# Minibinder substitutions against S-adenosylmethionine decarboxylase proenzyme

The target is S-adenosylmethionine decarboxylase proenzyme from Actinomycetes.

Target sequence: MAFTLEENGISFAGTHITIDIWDADHLDDEPVVEEALRRAAKDCGATLLDFFLHKFRPQGITAVAVLGESHISIHAWPEIRYAALDVFTCGSCNPYDAIPALQDAFAPGRIQIVEQKRGICCN

Starting binder sequence: GKTLAIRVAGHPVEILATHEREGGSDDPSVPVPNLTVIIVVKAPKLSPAEWREIPDARDALFAALQQ

Every structure and binding outcome here comes from computation, not measurement.

## The pairing strand

Trial 1, V40->E in the binder's third strand, is predicted to be neutral. Valine rests against target Q112, whereas glutamate lies along target R110 and forms a salt bridge with it. One contact apparently pays for the other, and the starting design stays.

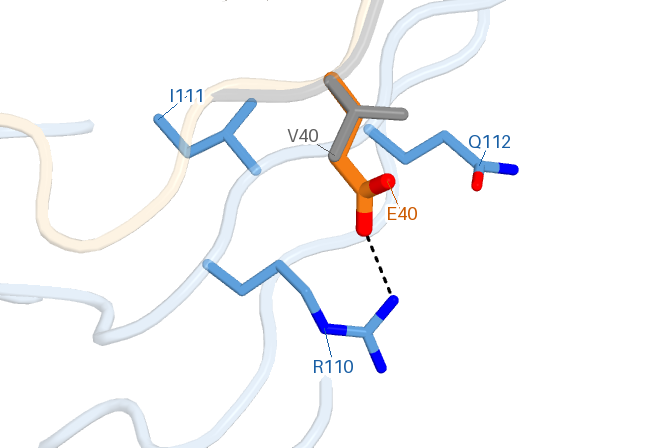
V40->E beside target R110, I111 and Q112, with the old side chain gray, the new one orange and the target's residues blue. Only one of the repeated predictions is pictured each time, with dashes for its possible hydrogen bonds; the text follows the consensus of the predictions, so the two can differ.

Trial 2, V40->D, is also predicted to be neutral. The shorter acid still pairs with target R110, but gives up valine's packing against target Q112. A salt bridge alone seems to offer no advantage here, so valine remains.

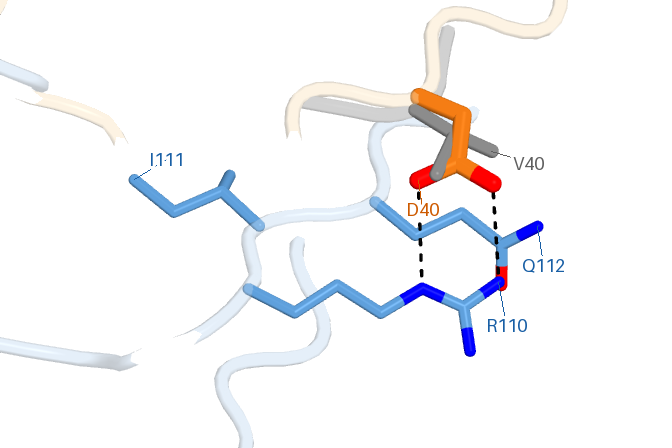
V40->D with target R110, I111 and Q112.

## The helix face

In trial 3, W51->Q in the binder's helix is predicted to be deleterious. Tryptophan covers target I99, P100, Q103, I111 and I113, and hydrogen-bonds to that Q103. The glutamine variant cannot be placed reliably, but a smaller polar side chain would plausibly cover this mostly hydrophobic patch poorly. W51 is kept.

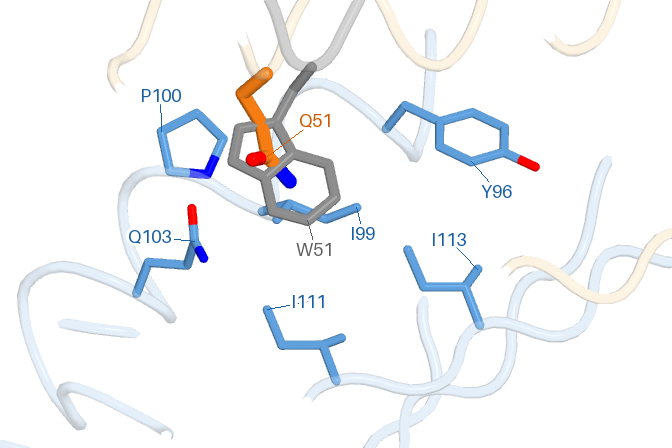
W51->Q among target Y96, I99, P100, Q103, I111 and I113.

Trial 4 makes I54->F, a turn further along, and the predicted effect is deleterious. Isoleucine only grazes target Y96, and the phenylalanine model is too uncertain to read contacts from. The ring may be too bulky, though that is a guess. I54 stays.

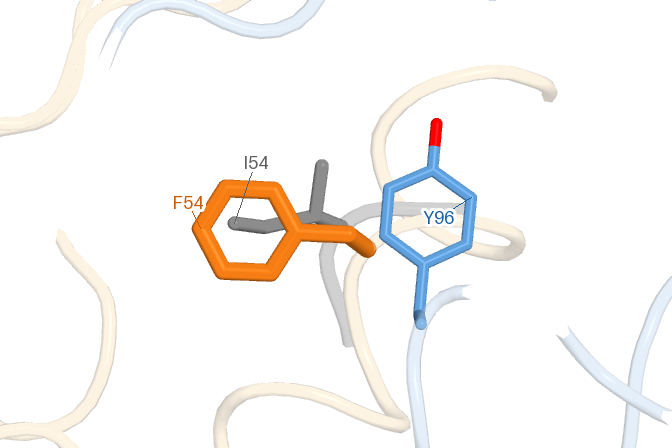
I54->F next to target Y96.

Trial 5 combines P55->E and Q66->L, together predicted to be beneficial. E55 keeps proline's contact with target Y96 and adds a hydrogen bond to target N94, despite the like charge of target D97 nearby. L66 brushes target N8 and I10, where glutamine had no lasting contact, and binder R58 now leans on target Y96. Removing a proline may also steady the helix, but neither substitution can be credited alone. Both carry forward.

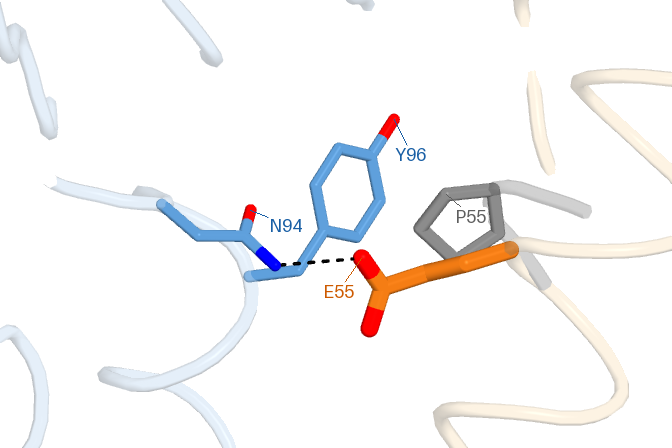
P55->E with target N94 and Y96.

## The strand and the loop that follows it

Trial 6, P44->R in the binder's loop, is predicted to be beneficial. Proline only skims target Q103 and P108. Arginine hydrogen-bonds to the backbone of target D23 and A107, forms a salt bridge with that D23, and lies across target A107, P108 and G109. The binder backbone at 43 and 44 also gains hydrogen bonds to target Q103. These additions probably outweigh any repulsion from target R81, and this becomes the best design so far.

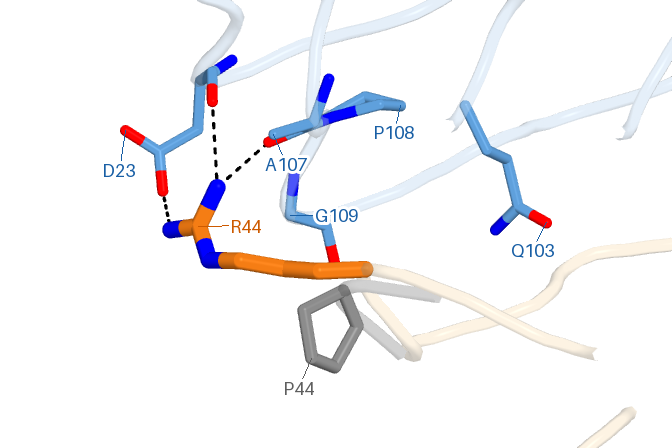
P44->R with target D23, Q103, A107, P108 and G109.

In trial 7, the strand substitutions P33->T and V40->E are predicted to be beneficial. Binder position 33 stays in marginal contact with target I120. E40 gives up target Q112, keeps packing against target R110 and adds a salt bridge to it, while binder L35 gains contact with target K117. Since V40->E alone was neutral earlier, the gain could reflect T33, the combination or the changed background. Both are retained.

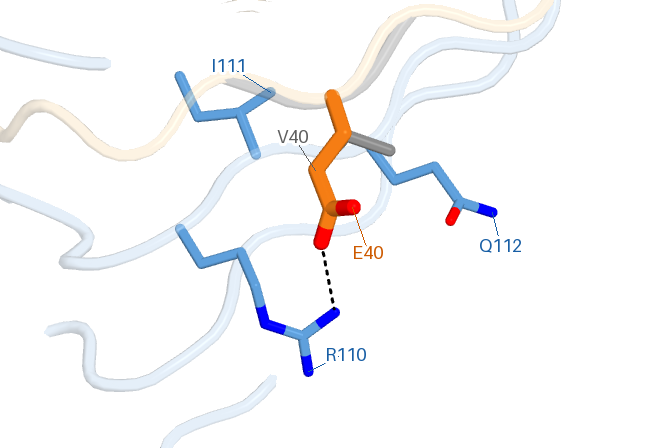
V40->E alongside target R110, I111 and Q112.

Trial 8 pairs V41->F with Q67->K and is predicted to be strongly deleterious. F41 keeps the backbone hydrogen bond to target I111 and adds packing there, while the binder's last residue has no stable contact either way. However, binder E40 loses its packing against target R110, binder A43 its hydrogen bond to target Q103, and binder R44 its salt bridge to target D23. The ring may displace its neighbors, although it is not tested alone. The pair is dropped.

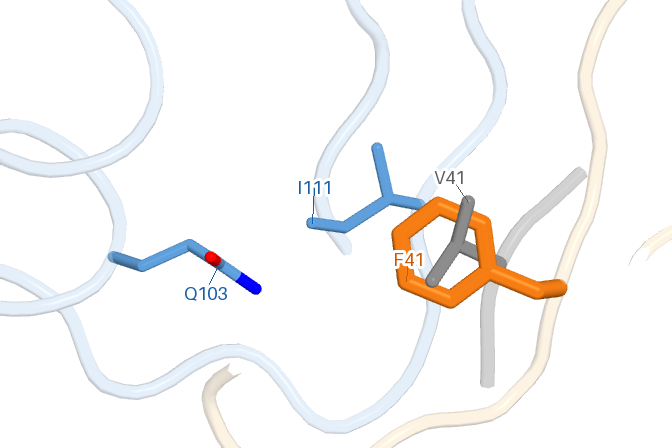
V41->F with target Q103 and I111.

## The far end of the helix

Trial 9 brings F62->V, with a beneficial predicted effect. Phenylalanine makes only glancing contact with target E115, as valine does with target N8. Elsewhere, binder T36 gains a hydrogen bond to target Q116, but binder L35 and R58 lose some packing, and R58 approaches the like-charged target K117. These mixed changes do not clearly explain the gain. V62 joins the best design so far.

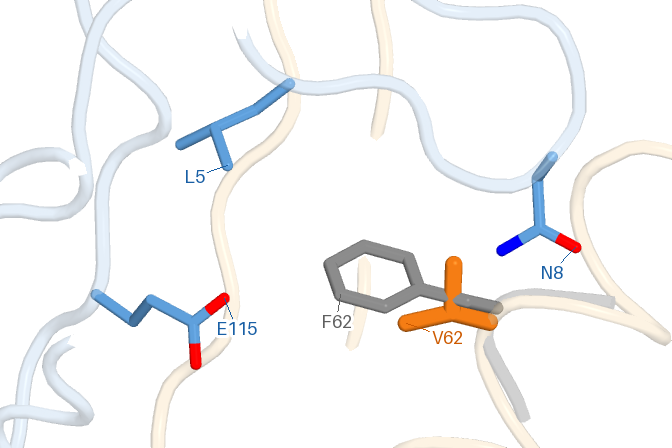
F62->V with target L5, N8 and E115.

## The strand, loop and adjoining helix

Trial 10, E40->I, is predicted to be neutral. Isoleucine trades the salt bridge and packing at target R110 for contact with target Q112. This mirrors the first trial and suggests that either neighbor on the target strand is an adequate partner. E40 stays.

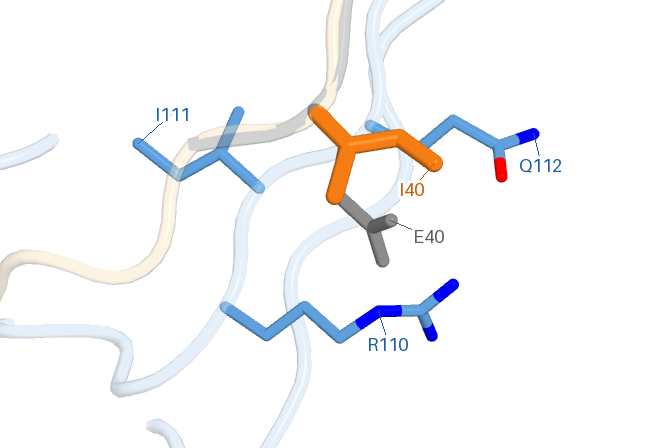
E40->I with target R110, I111 and Q112.

For trial 11, A43->L, the prediction is strongly deleterious. The backbone hydrogen bond at this position switches from target Q103 to target G109. Binder R44 loses its bond to the backbone of target D23, and binder I39 and E40 lose packing against target I113 and R110, respectively. The larger side chain seems to shift both loop and strand, so alanine remains.

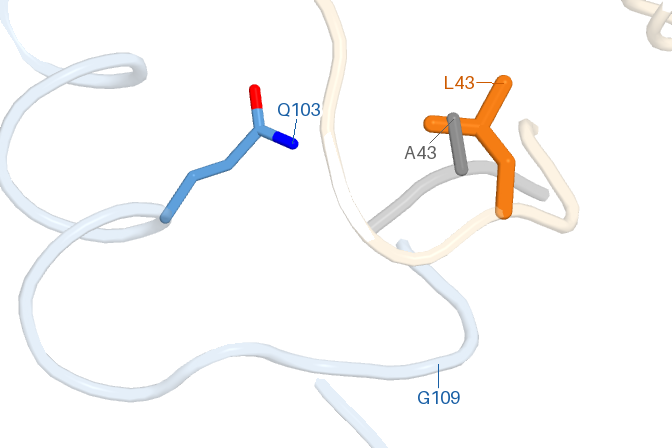
A43->L with target Q103 and G109.

Trial 12 makes V37->W and R44->L, a pair predicted to be strongly deleterious. W37 keeps valine's contacts with target E115, adds hydrogen bonds to target Y96 and E115, and reaches target K117. L44 makes a backbone hydrogen bond to target Q103 but loses arginine's hold on target D23 and A107 through G109. That loss is a plausible cause, though tryptophan's bulk could also contribute. Neither is kept.

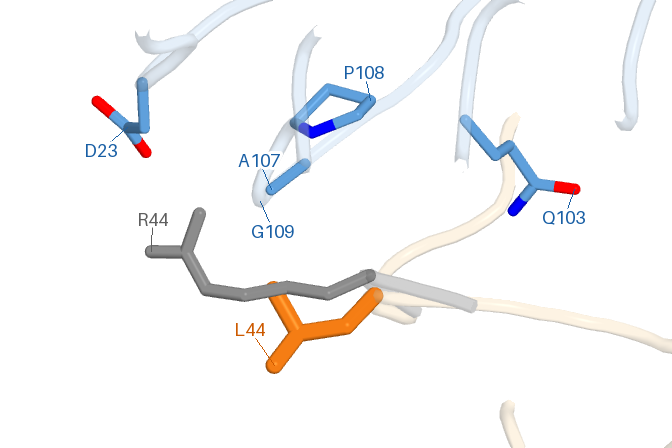
R44->L with target D23, Q103, A107, P108 and G109.

Trial 13, R44->H with W51->T, is likewise predicted to be strongly deleterious. Histidine only skims the target loop that arginine gripped, without the hydrogen bonds. Threonine just reaches target Y96, P100 and Q103, in place of tryptophan's broad contact. Both side chains look too short, but their shares of the loss cannot be separated. Both are discarded.

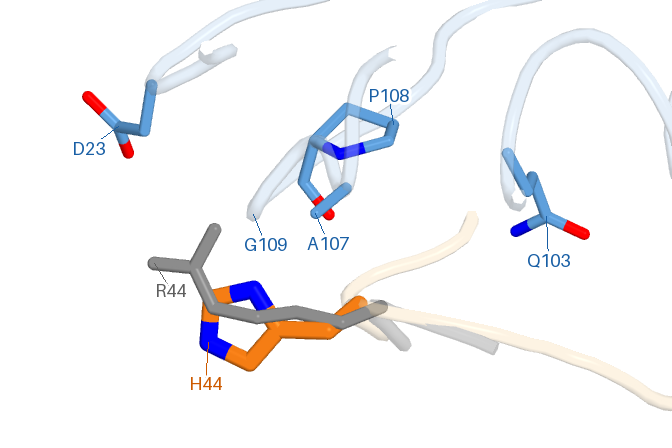
R44->H with target D23, Q103, A107, P108 and G109.

In trial 14, R44->W alone is predicted to be deleterious. Tryptophan rests on target A107 and its backbone bonds to target Q103, but arginine's hydrogen bonds disappear, and binder I39, E40 and A43 lose contacts too. Size apparently cannot replace a flexible side chain tipped with hydrogen-bond donors. R44 stays.

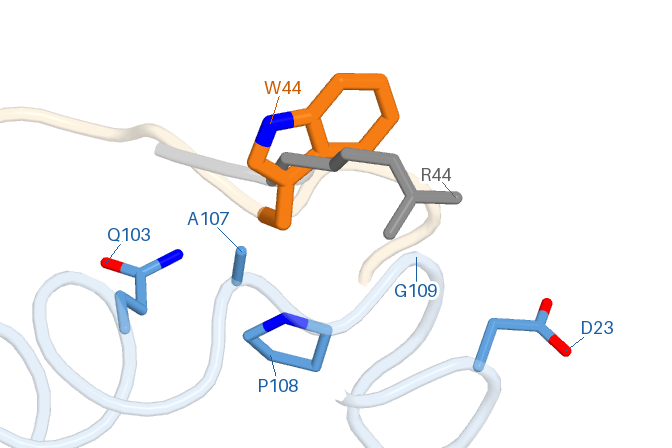
R44->W with target D23, Q103, A107, P108 and G109.

## The strand and the rim of the interface

Trial 15 changes two binder loop residues, E22->F and V32->L, and is predicted to be neutral. Position 22 has no persistent target contact before or after, and leucine sits against target I10 as valine did. Binder R58 regains target Y96 while binder L66 loses target N8, perhaps an even trade. The best design so far is unchanged.

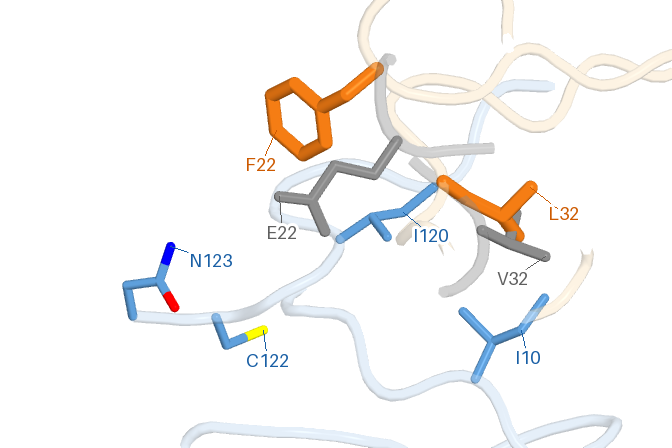
V32->L and E22->F with target I10, I120, C122 and N123.

Trial 16, E22->T with I39->V, also has a neutral predicted effect. Position 22 again makes no lasting contact. V39 keeps the backbone hydrogen bond and packing with target I113 but loses target Y96, which binder R58 now contacts, possibly compensating. Neither substitution carries forward.

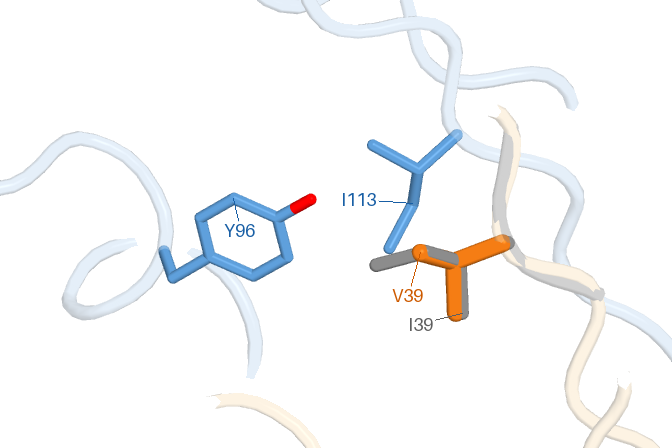
I39->V with target Y96 and I113.

In trial 17, N34->T and V62->P are predicted to be strongly deleterious. T34 keeps a light contact with target I120 and loses one with target Q116, while P62 grazes target N8 as valine did. Such small changes explain little. Proline may distort the helix, which would fit binder L66 losing target N8, but its effect is not isolated. The pair is dropped.

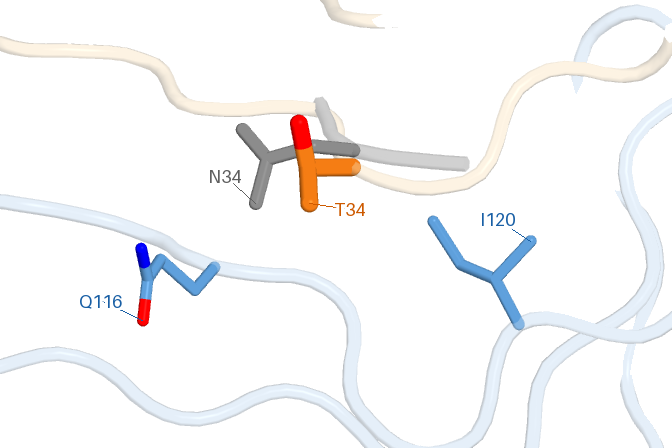
N34->T with target Q116 and I120.

Trial 18 combines N34->Q and I38->T, and the prediction is neutral. Glutamine keeps asparagine's faint contacts with target Q116 and I120. Threonine, branched like isoleucine, retains target Q112 but loses target V114, a contact that seems dispensable in this pairing. Neither is adopted.

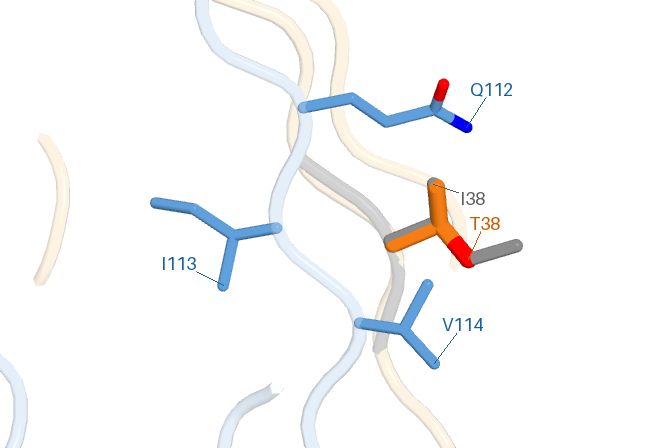
I38->T with target Q112, I113 and V114.

## The whole interface

The best design overall comes from trial 9. It carries P33->T, V40->E, P44->R, P55->E, F62->V and Q66->L, and is predicted to be far better than the start.

Final binder sequence: GKTLAIRVAGHPVEILATHEREGGSDDPSVPVTNLTVIIEVKARKLSPAEWREIEDARDALVAALLQ

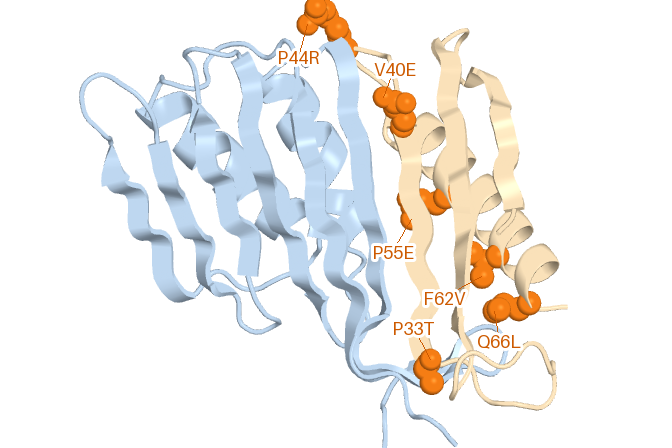
The final complex, with the target pale blue, the binder pale orange and side chains that differ from the start as orange spheres.

The predictions favor a binder strand whose V37, I39 and V41 pair through the backbone with target E115, I113 and I111, supported by two side-chain anchors. Binder position 51 wants a large aromatic, here tryptophan, over the patch around target I99 and I111. Binder position 44 wants arginine's reach and hydrogen bonds to the backbone of target D23 and A107.

Around these anchors, the models favor a small alanine at binder position 43, valine over phenylalanine at 62, and the pairs E55 with L66 and T33 with E40. Position 40 accepts either an acid or a branched hydrophobic residue, and conservative changes at 32, 38 and 39 are tolerated in the combinations tried. The predictions argue against replacing either anchor or adding bulk at 43 or 54. Less certainly, because they appear only in paired substitutions, they also argue against large aromatics at 37 or 41 and proline in the helix at 62.